The target is small ribosomal subunit protein uS17 from Nitrososphaerota.

Target sequence: MKNIGLNIEQPTTDCDDHHCPFHGQISIRGKLIQAKLIKTKARRTAVVRIEFFHYVKKYMRYEKRRRNIIAHISPCLNVNDNDSVTIGECRPLSKNVSFVVLGRVN

Starting minibinder sequence: GNEDDEDDEEIREFARELRQNIREFREAAREAAERGNYEEARKILQMAEFNAQIFSLLAGDDDQ

The two are predicted to dock like this:
Amino acid sequence: MKNIGLNIEQPTTDCDDHHCPFHGQISIRGKLIQAKLIKTKARRTAVVRIEFFHYVKKYMRYEKRRRNIIAHISPCLNVNDNDSVTIGECRPLSKNVSFVVLGRVN
Amino acid sequence: GNEDDEDDEEIREFARELRQNIREFREAAREAAERGNYEEARKILQMAEFNAQIFSLLAGDDDQ
């Protein structure tokens, strides 16, 4: 298991996932964000929700908005629905998966 | 298939929205600073930076 140089809870179990950031061949680029785990899907993918800000020029105010994206999640991670998670960018793992769940936010 | 193309377009649309939002926040912060409202300008820039982290994740480009 490689050290990814982040303050992230390390998994205690091994996995054979080639796309795992800890046990596989994937390097994480330096941009990380927090997101909310909405659900896991088949084929080791997860739907995560990202909150961001929208500026309303008419009222000179901001509001929170949210969007869902798809990320890879390896089987060695111990995360549950509604957990706050850290997401990182990696090389494209498939057509529309270029992000990976790194773990639960501590 | 078509669903894959729609997912790619959704990500591009999200990144485009974030880029425009970041520009608007930075413009608003500049206007506040020109009026001497430096604390407000700083708060607005913090929101722009927050969005910029997300944009960098989605676009894979941090040359903004």
């Amino acid at each position: 298991m490689k050290n990814i140089g982040l303050n992230i809870e390390q998994p205690t179990t091994d996995c054979d996932d080639h796309h795992c950031p800890f046990h596989g061949q994937i390097s994480i680029r330096g941009k990380l964000i927090q997101a909310k785990l909405i659900k896991t899907k088949a084929r080791r993918t997860a739907v995560v929700r990202i909150e961001f800000f929208h500026y309303v020029k008419k009222y000179m105010r901001y509001e929170k908005r949210r969007r869902n994206i798809i990320a890879h999640i390896s089987p060695c991670l111990n995360v549950n629905d509604n957990d706050s998670v850290t997401i990182g960018e990696c090389r494209p793992l498939s057509k529309n998966v270029s992000f990976v769940v790194l773990g639960r936010v501590n | 298939g078509n669903e894959d193309d729609e997912d790619d377009e959704e990500i591009r649309e999200f990144a485009r929205e974030l880029r425009q939002n970041i520009r608007e926040f930075r413009e608003a912060a500049r206007e506040a600073a020109e009026r001497g409202n430096y604390e407000e300008a700083r708060k607005i820039l913090q929101m722009a930076e927050f969005n910029a982290q997300i944009f960098s994740l989605l676009a894979g480009d941090d040359d903004q």

All structures and binding effects described here are computed predictions, not laboratory measurements.

Problem: What does Glu17Gln+Met47Leu+Gly60Tyr do to the binder? Glu17 lies against target Phe52 and forms a salt bridge with Arg67, Met47 rests on target Phe53 and Tyr62, and Gly60, in a loop, grazes target Glu89.

Solution: The modelled interaction gets weaker, so the starting design remains the running best. The mutant has no reliable placement on the target. Losing the charge pair or methionine's flexible reach could matter, as could the added tyrosine.

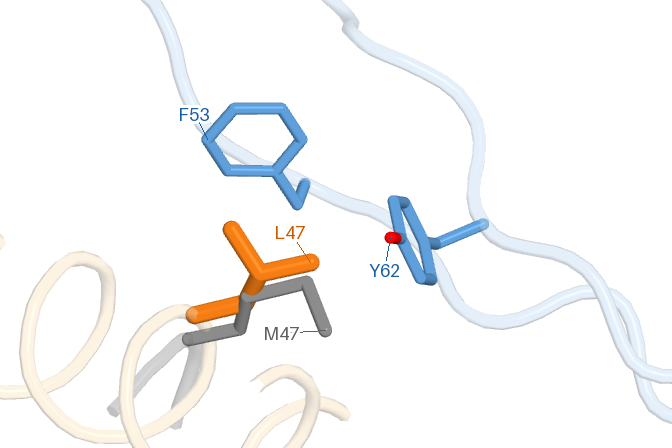
Met47Leu beside target Phe53 and Tyr62, with the old side chain gray, the new one orange and target residues blue. In every panel, a dashed line is a polar contact in that particular model; the text follows the consensus of the predictions, so the two can differ.

Problem: Binder Asp8, in the first helix, only brushes target Lys95 and Asn96. What follows from Asp8Asn?

Solution: The mutation is predicted to be harmless but brings no gain and is not kept. Asn8 makes no lasting contact, and binder Asp4 and Asp7 let go of target Lys95 and Asn96, which suggests those contacts contribute little.

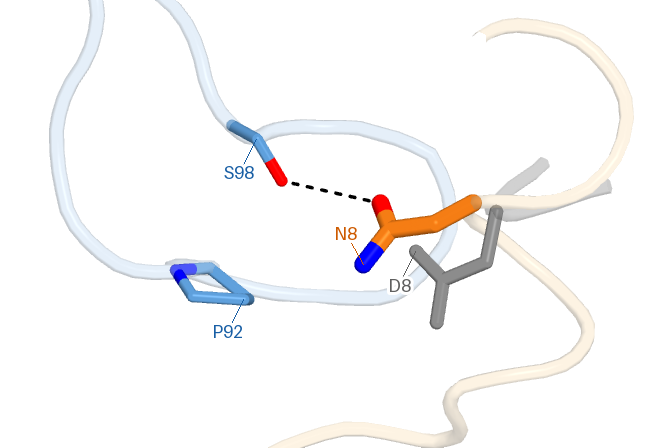
Asp8Asn near target Pro92 and Ser98, with the old binder laid onto the new pose.

Problem: How does Gly1Ser+Asp8His+Ile11Val fare? Binder Gly1 is free, Asp8 brushes target Lys95 and Asn96, and Ile11 sits on target Ile69.

Solution: The modelled interface improves, making this the running best. Ser1 stays free, His8 settles against target Lys95 and Asn96, and Val11 meets target Phe99, while binder Asp4 and Asp7 lose their hold. Since asparagine at 8 gained nothing, any benefit there may come from the ring rather than charge removal, though no mutation is isolated.

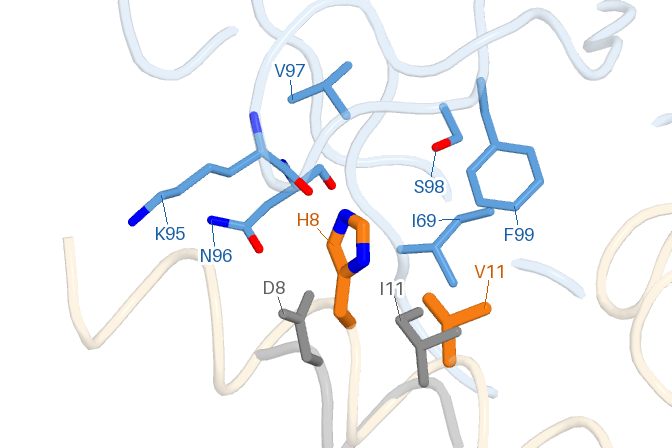
Asp8His+Ile11Val with target Ile69, Lys95, Asn96 and Phe99.

Problem: Binder Glu10 skims target Arg67, Phe14 nestles among target Ile50, Phe52, Arg67 and Ile69, and Ser56 skims target Glu89. What about Glu10Gly+Phe14Arg+Ser56Lys?

Solution: The modelled interaction gets much weaker, and no dependable complex emerges. Arg14 would put a positive charge in a largely hydrophobic patch beside target Arg67, and Gly10 may also loosen the helix.

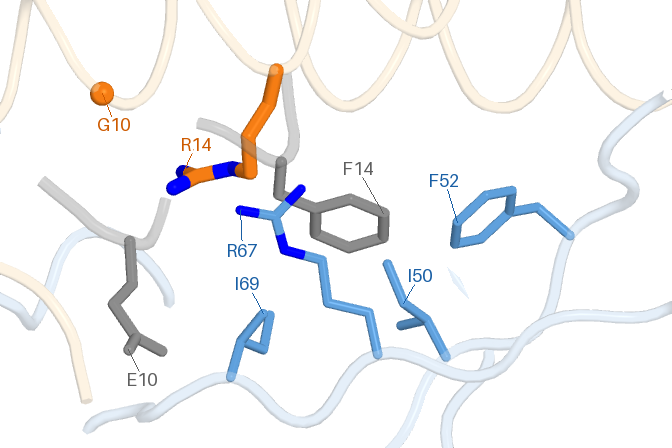
Glu10Gly+Phe14Arg with target Ile50, Phe52, Arg67 and Ile69.

Problem: What comes of Asp5Pro+Asp7Ser+Ile44Leu? In the binder's N-terminal loop, Asp5 grazes target Lys95 and Asn96, and Asp7 grazes target Ile70 and Asn96. Ile44, in the second helix, has no regular partner.

Solution: The set is expected to enhance affinity and becomes the running best. Leu44 reaches target Tyr55, while Pro5 and Ser7 only lightly touch target Asn96 and Ile70, respectively. The new hydrophobic contact is a plausible cause, but a stiffer, less acidic loop could also contribute.

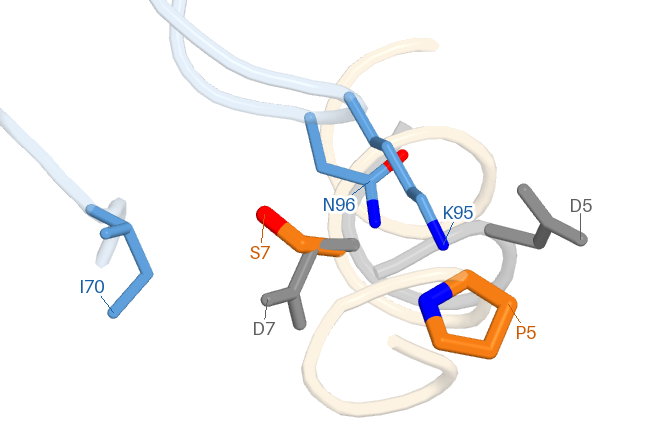
Asp5Pro+Asp7Ser near target Ile70, Lys95 and Asn96.

Problem: Binder Glu3 and Asp4 are unengaged, and Gln53 leans on target Lys31. How does Glu3Ala+Asp4Gln+Gln53Asn compare?

Solution: Predicted affinity hardly moves, and the running best stands. Ala3 and Gln4 remain free, and the shorter Asn53 just reaches target Lys31 and Ile33. These side chains appear peripheral.

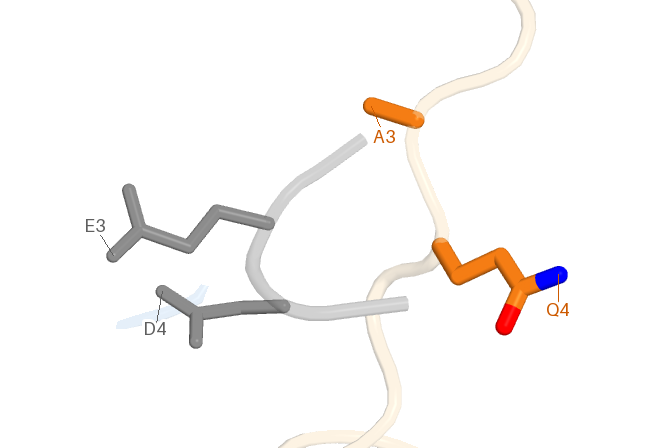
Glu3Ala+Asp4Gln, with the old binder laid onto the new pose and no target residue near enough to draw.

Problem: What happens with Glu3Leu+Phe25Tyr+Ala28Arg? Binder Glu3 is free, Phe25 fits among target Phe53, His54, Tyr55 and Tyr62, and Ala28 lies against target Tyr55.

Solution: The modelled interface deteriorates sharply, leaving the binder's position uncertain. The hydroxyl of Tyr25 may not fit the aromatic cluster, or the long Arg28 may crowd target Tyr55.

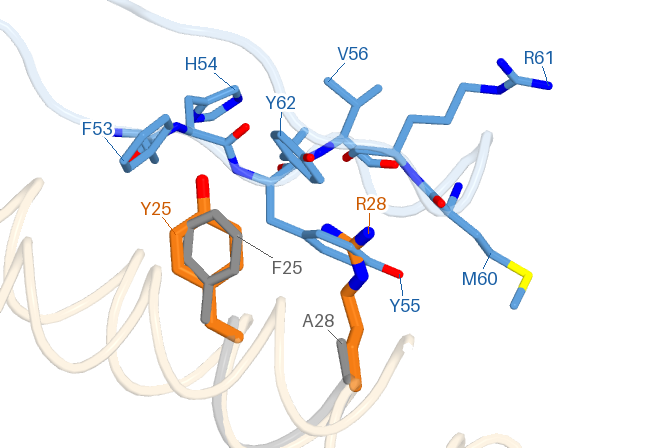
Phe25Tyr+Ala28Arg laid onto the earlier pose, by target Phe53, His54, Tyr55 and Tyr62.

Problem: And Glu3Arg+Glu13Asp+Phe25Tyr? Binder Glu3 is free, Glu13 skims target Arg67, and Phe25 occupies the same aromatic cluster.

Solution: This is predicted to be very harmful, again without a trustworthy placement. Phe25Tyr is common to both mutants and thus the leading suspect, though it is never tested alone. Burying a hydroxyl without a hydrogen-bond partner is generally costly.

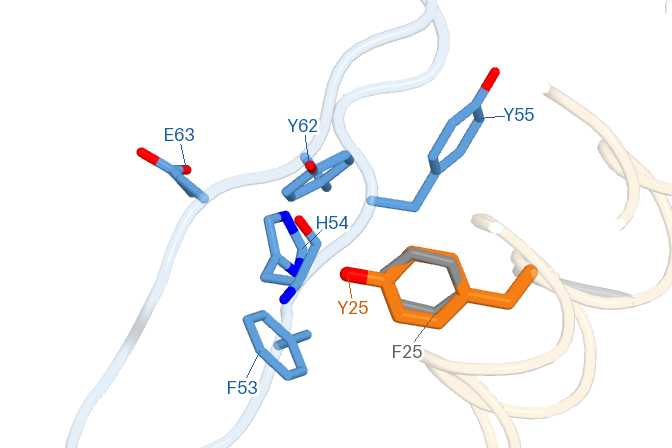
Phe25Tyr laid onto the earlier pose, by target Phe53, His54, Tyr55 and Tyr62.

Problem: Binder Asp4 is free, Asn21 hydrogen-bonds to target His54, and Leu57 covers target Ile33, Ile87, Gly88, Glu89 and Phe99. What does Asp4Pro+Asn21Leu+Leu57Val bring?

Solution: The modelled interaction is about as strong as before, so nothing is carried forward. Pro4 is free, Leu21 lies on target Phe52 and His54, and Val57 shifts to target Lys31, Leu32 and Ile33. Binder Leu58 picks up target Ile33, while His8 releases target Asn96. New packing may offset the lost hydrogen bonds.

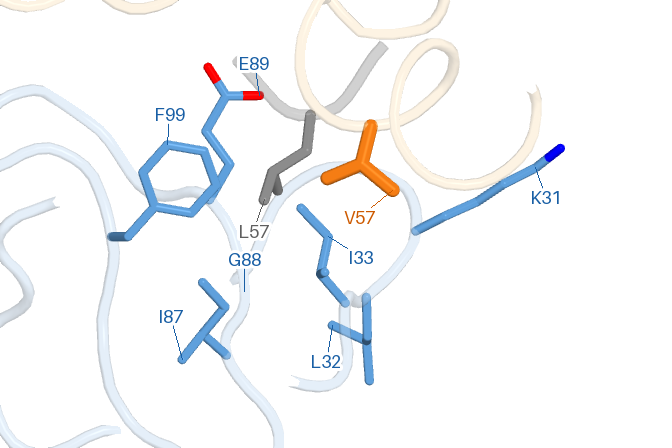
Leu57Val with target Lys31, Leu32, Ile33, Ile87 and Phe99.

Problem: What is the effect of Asp4Tyr+Glu17Phe+Ser56Tyr? Binder Asp4 is free, Glu17 touches target Phe52 and pairs with Arg67, and Ser56 grazes target Lys31.

Solution: The mutant is expected to reduce affinity. Phe17 lies on target Phe52 and His54 but cannot form the salt bridge, and the tyrosines merely brush target Ile70 and Lys31. Binder Asn21 moves its hydrogen bond from target His54 to the Tyr55 backbone, and binder Ile54 leaves target Ile33. The added bulk may disturb the fit.

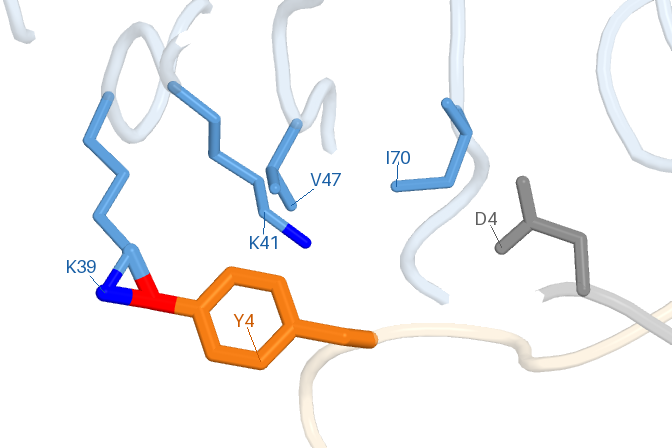
Asp4Tyr near target Val47 and Ile70, with the old binder laid onto the new pose.

Problem: Binder Glu6, in the N-terminal loop, has no stable contact with the target. What does Glu6Leu do?

Solution: The modelled interaction gets stronger, and this mutant becomes the running best. Leu6 rests on target Arg67 and forms a backbone-to-backbone hydrogen bond with Asn68, to which the backbone of binder Glu3 also bonds. Binder His8 now holds target Asn96 only by a backbone hydrogen bond, and Phe14 leaves target Ile50. Leucine probably suits the hydrocarbon stem of arginine, helping the loop settle along the target strand.

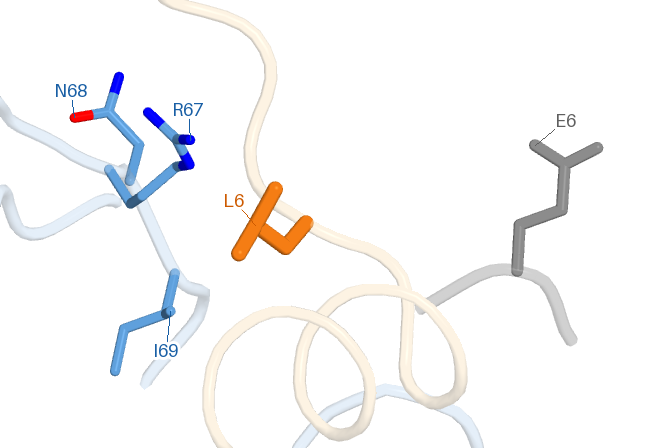
Glu6Leu with target Arg67, Asn68 and Ile69, the old binder laid onto the new pose.

Problem: How does Phe50Thr+Leu57Val+Asp62Glu fare? Binder Phe50 contacts target Phe53, Leu57 covers the patch around target Ile33 and Phe99, and Asp62 is free.

Solution: The combination is predicted to be harmless, without displacing the running best. Thr50 still touches target Phe53, Val57 meets target Lys31, Leu32, Ile33 and Phe99, and Glu62 is free. The smaller side chains apparently retain enough packing here.

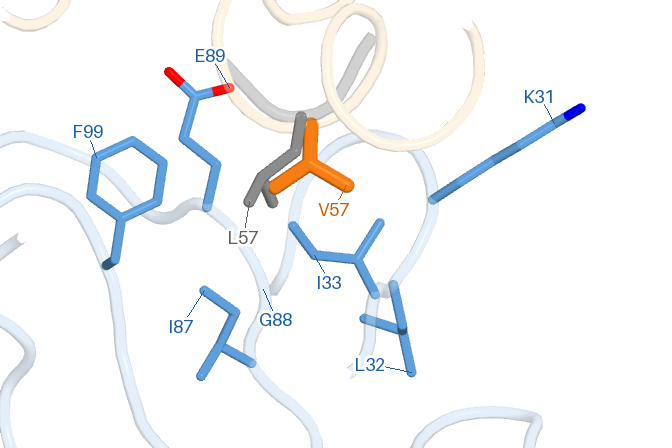
Leu57Val beside target Lys31, Leu32, Ile33 and Phe99.

Problem: Binder Ala28 lies against target Tyr55. Phe50 and Asn51 both contact target Phe53, with Asn51 hydrogen-bonding to its backbone. What about Ala28Gly+Phe50Gln+Asn51Gln?

Solution: The modelled interface deteriorates. Gly28 and Gln50 scarcely reach their partners, while Gln51 keeps the hydrogen bond but leans on target Phe52. Binder Asn21 swaps target His54 for the Phe53 backbone, and Leu44 gains target Tyr62. Thinner hydrophobic cover over the target's aromatic rings may explain the decline.

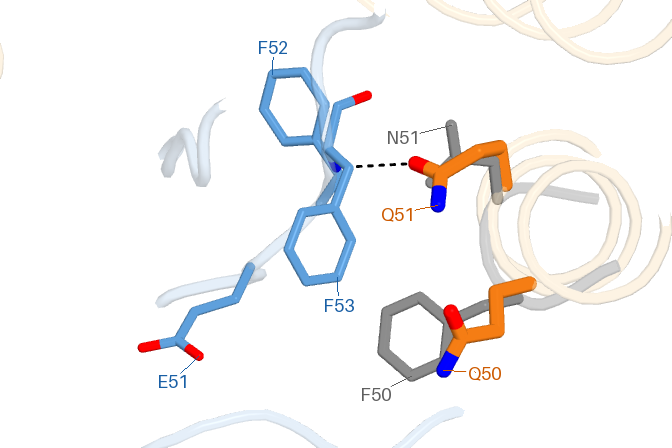
Phe50Gln+Asn51Gln with target Glu51, Phe52 and Phe53.

Problem: Binder Ile54, in the second helix, sits against target Ile33, Ile50 and Phe52. What follows from Ile54Asp?

Solution: Predicted affinity falls steeply, and the binder finds no convincing position. This mutation alone is responsible, probably because a carboxylate would give up its water to sit among nonpolar side chains.

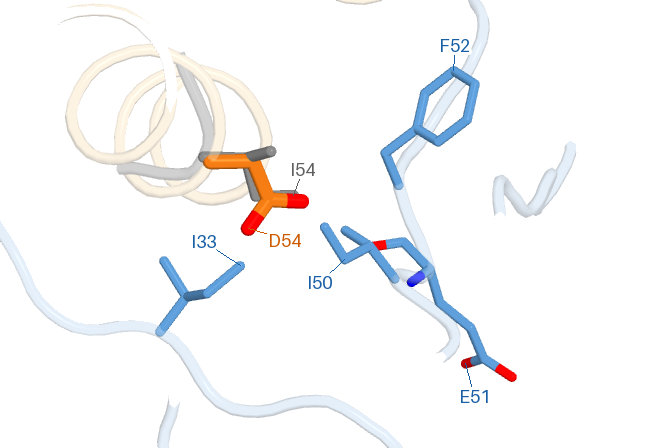
Ile54Asp laid onto the earlier pose, by target Ile33, Ile50 and Phe52.

Problem: What comes of Pro5Thr+Leu6Ala+Asp62Gly? Binder Pro5 now lies across target Val47, Asn68, Ile69 and Ile70, Leu6 engages target Arg67 and the Asn68 backbone, and Asp62 is free.

Solution: The modelled interaction gets weaker. None of the new residues holds the target, and binder Glu3 loses its bond to target Asn68, although Phe14 and Glu17 regain target Ile50 and Phe52. The loop's backbone bonds seem to need support from hydrophobic side chains.

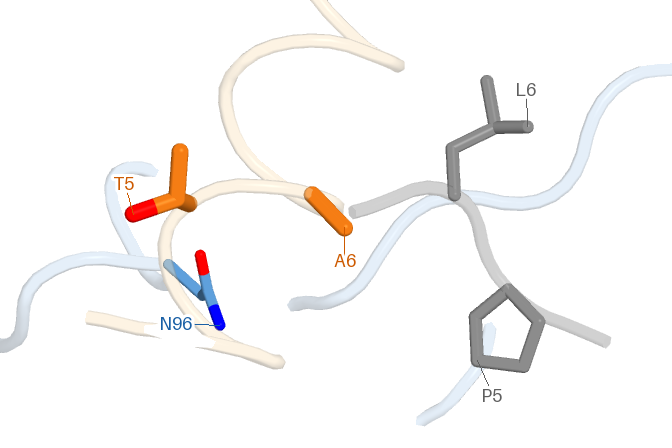
Pro5Thr+Leu6Ala near target Asn96, with the old binder laid onto the new pose.

Problem: Binder Phe50 rests on target Phe53. What does Phe50Thr do by itself?

Solution: It is predicted to be harmful. Thr50 and binder Asn51 both lose their packing with target Phe53, while binder Glu17 gains target Phe52. The ring probably makes this contact more dependable. Why threonine keeps contact and is tolerated alongside Leu57Val+Asp62Glu is unclear.

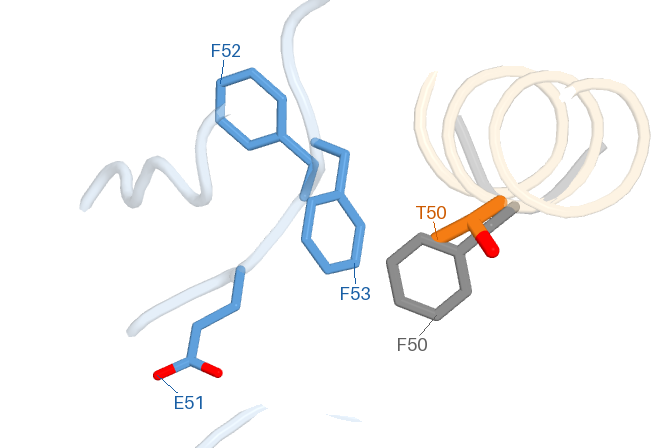
Phe50Thr with target Glu51, Phe52 and Phe53.

Problem: How does Glu3Ala+Glu17Ser+Glu24Asp compare? Binder Glu3 makes a backbone bond to target Asn68, Glu17 pairs with target Arg67, and Glu24 lies on target Tyr55.

Solution: Expected affinity is essentially unchanged, and the running best stays. Ala3 preserves the backbone bond, and Ser17 loses contact. Asp24 keeps target Tyr55 and adds a salt bridge to target Lys57. Either the Arg67 pairing is dispensable or the new one compensates.

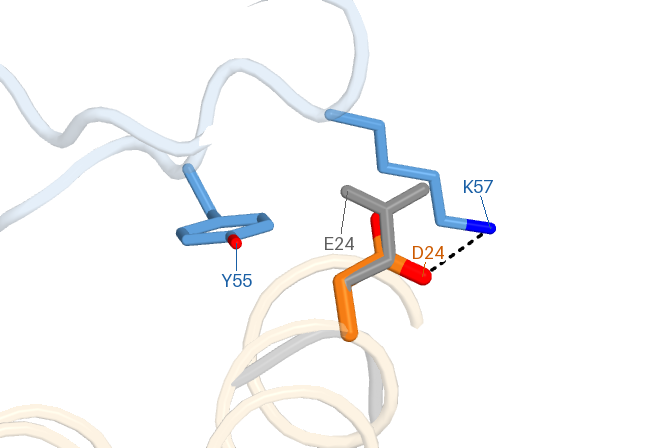
Glu24Asp with target Tyr55 and Lys57.

Problem: Binder Pro5 spans target Val47 and Asn68 through Ile70, Glu17 pairs with target Arg67, and Leu18 touches target Phe52. What happens with Pro5Ala+Glu17Asp+Leu18Asp?

Solution: The modelled interface deteriorates and the binder shifts. Ala5 retains only target Asn68 and Ile70, and neither aspartate engages. Binder His8, Glu24 and Ile54 lose contacts, while Val11, Phe14 and Ala15 gain some. A charge facing target Phe52 and reduced loop packing are both plausible causes.

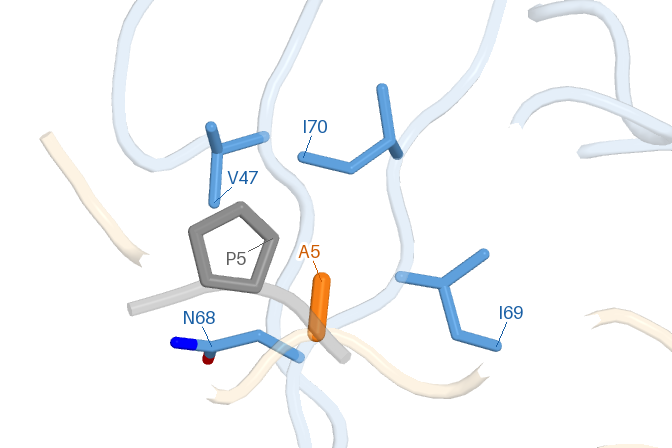
Pro5Ala with target Val47, Asn68, Ile69 and Ile70.

Problem: Binder Leu57 covers target Ile33, Ile87, Gly88, Glu89 and Phe99. What does Leu57Val do by itself?

Solution: It is predicted to be harmless, but is not adopted. Val57 keeps target Ile33 and Phe99 and trades the rest for Lys31 and Leu32. Binder Val11 and Glu24 slip off target Phe99 and Tyr55. This patch seems to accept either aliphatic shape.

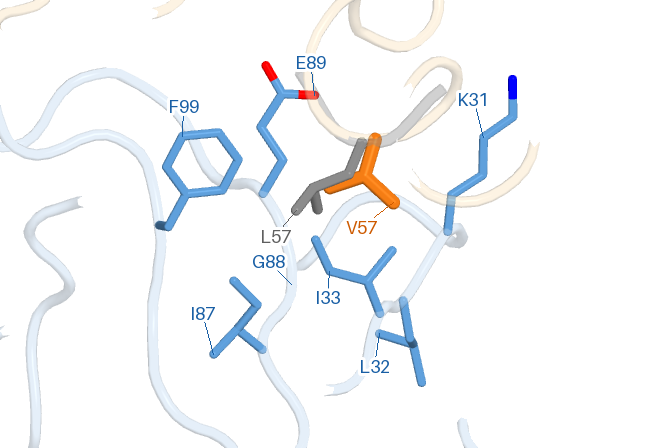
Leu57Val among target Lys31, Leu32, Ile33, Ile87 and Phe99.

The overall best design carries Gly1Ser+Asp5Pro+Glu6Leu+Asp7Ser+Asp8His+Ile11Val+Ile44Leu. Its predicted interaction is far stronger than that of the start, and its interface is modelled with confidence.

Final sequence: SNEDPLSHEEVREFARELRQNIREFREAAREAAERGNYEEARKLLQMAEFNAQIFSLLAGDDDQ

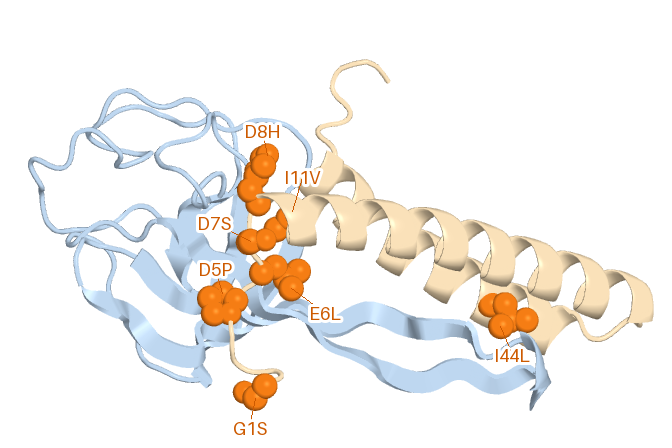
The final complex, with the target pale blue, the binder pale orange and side chains that differ from the start as orange spheres.

The predictions favor a hydrophobic binder face over the target's strands. Ile54 against target Ile33, Ile50 and Phe52 is the clearest requirement, with Phe14 and Leu18 also covering Phe52. Binder Phe25, Ala28, Leu44, Met47 and Phe50 surround the target's Phe53, Tyr55 and Tyr62, while Asn21 and Asn51 supply hydrogen bonds nearby. Binder Val11 and Leu58 meet target Phe99, and position 57 takes leucine or valine. In the N-terminal loop, the predictions favor Leu6 on target Arg67 and Pro5 beside it, supporting backbone bonds to target Asn68.

They disfavor aspartate at binder position 54 and trimming Phe50 alone. On the less certain evidence of combined mutations, they also argue against charges at 14 and 18, tyrosine at 25, arginine at 28 and smaller side chains at 5 and 6.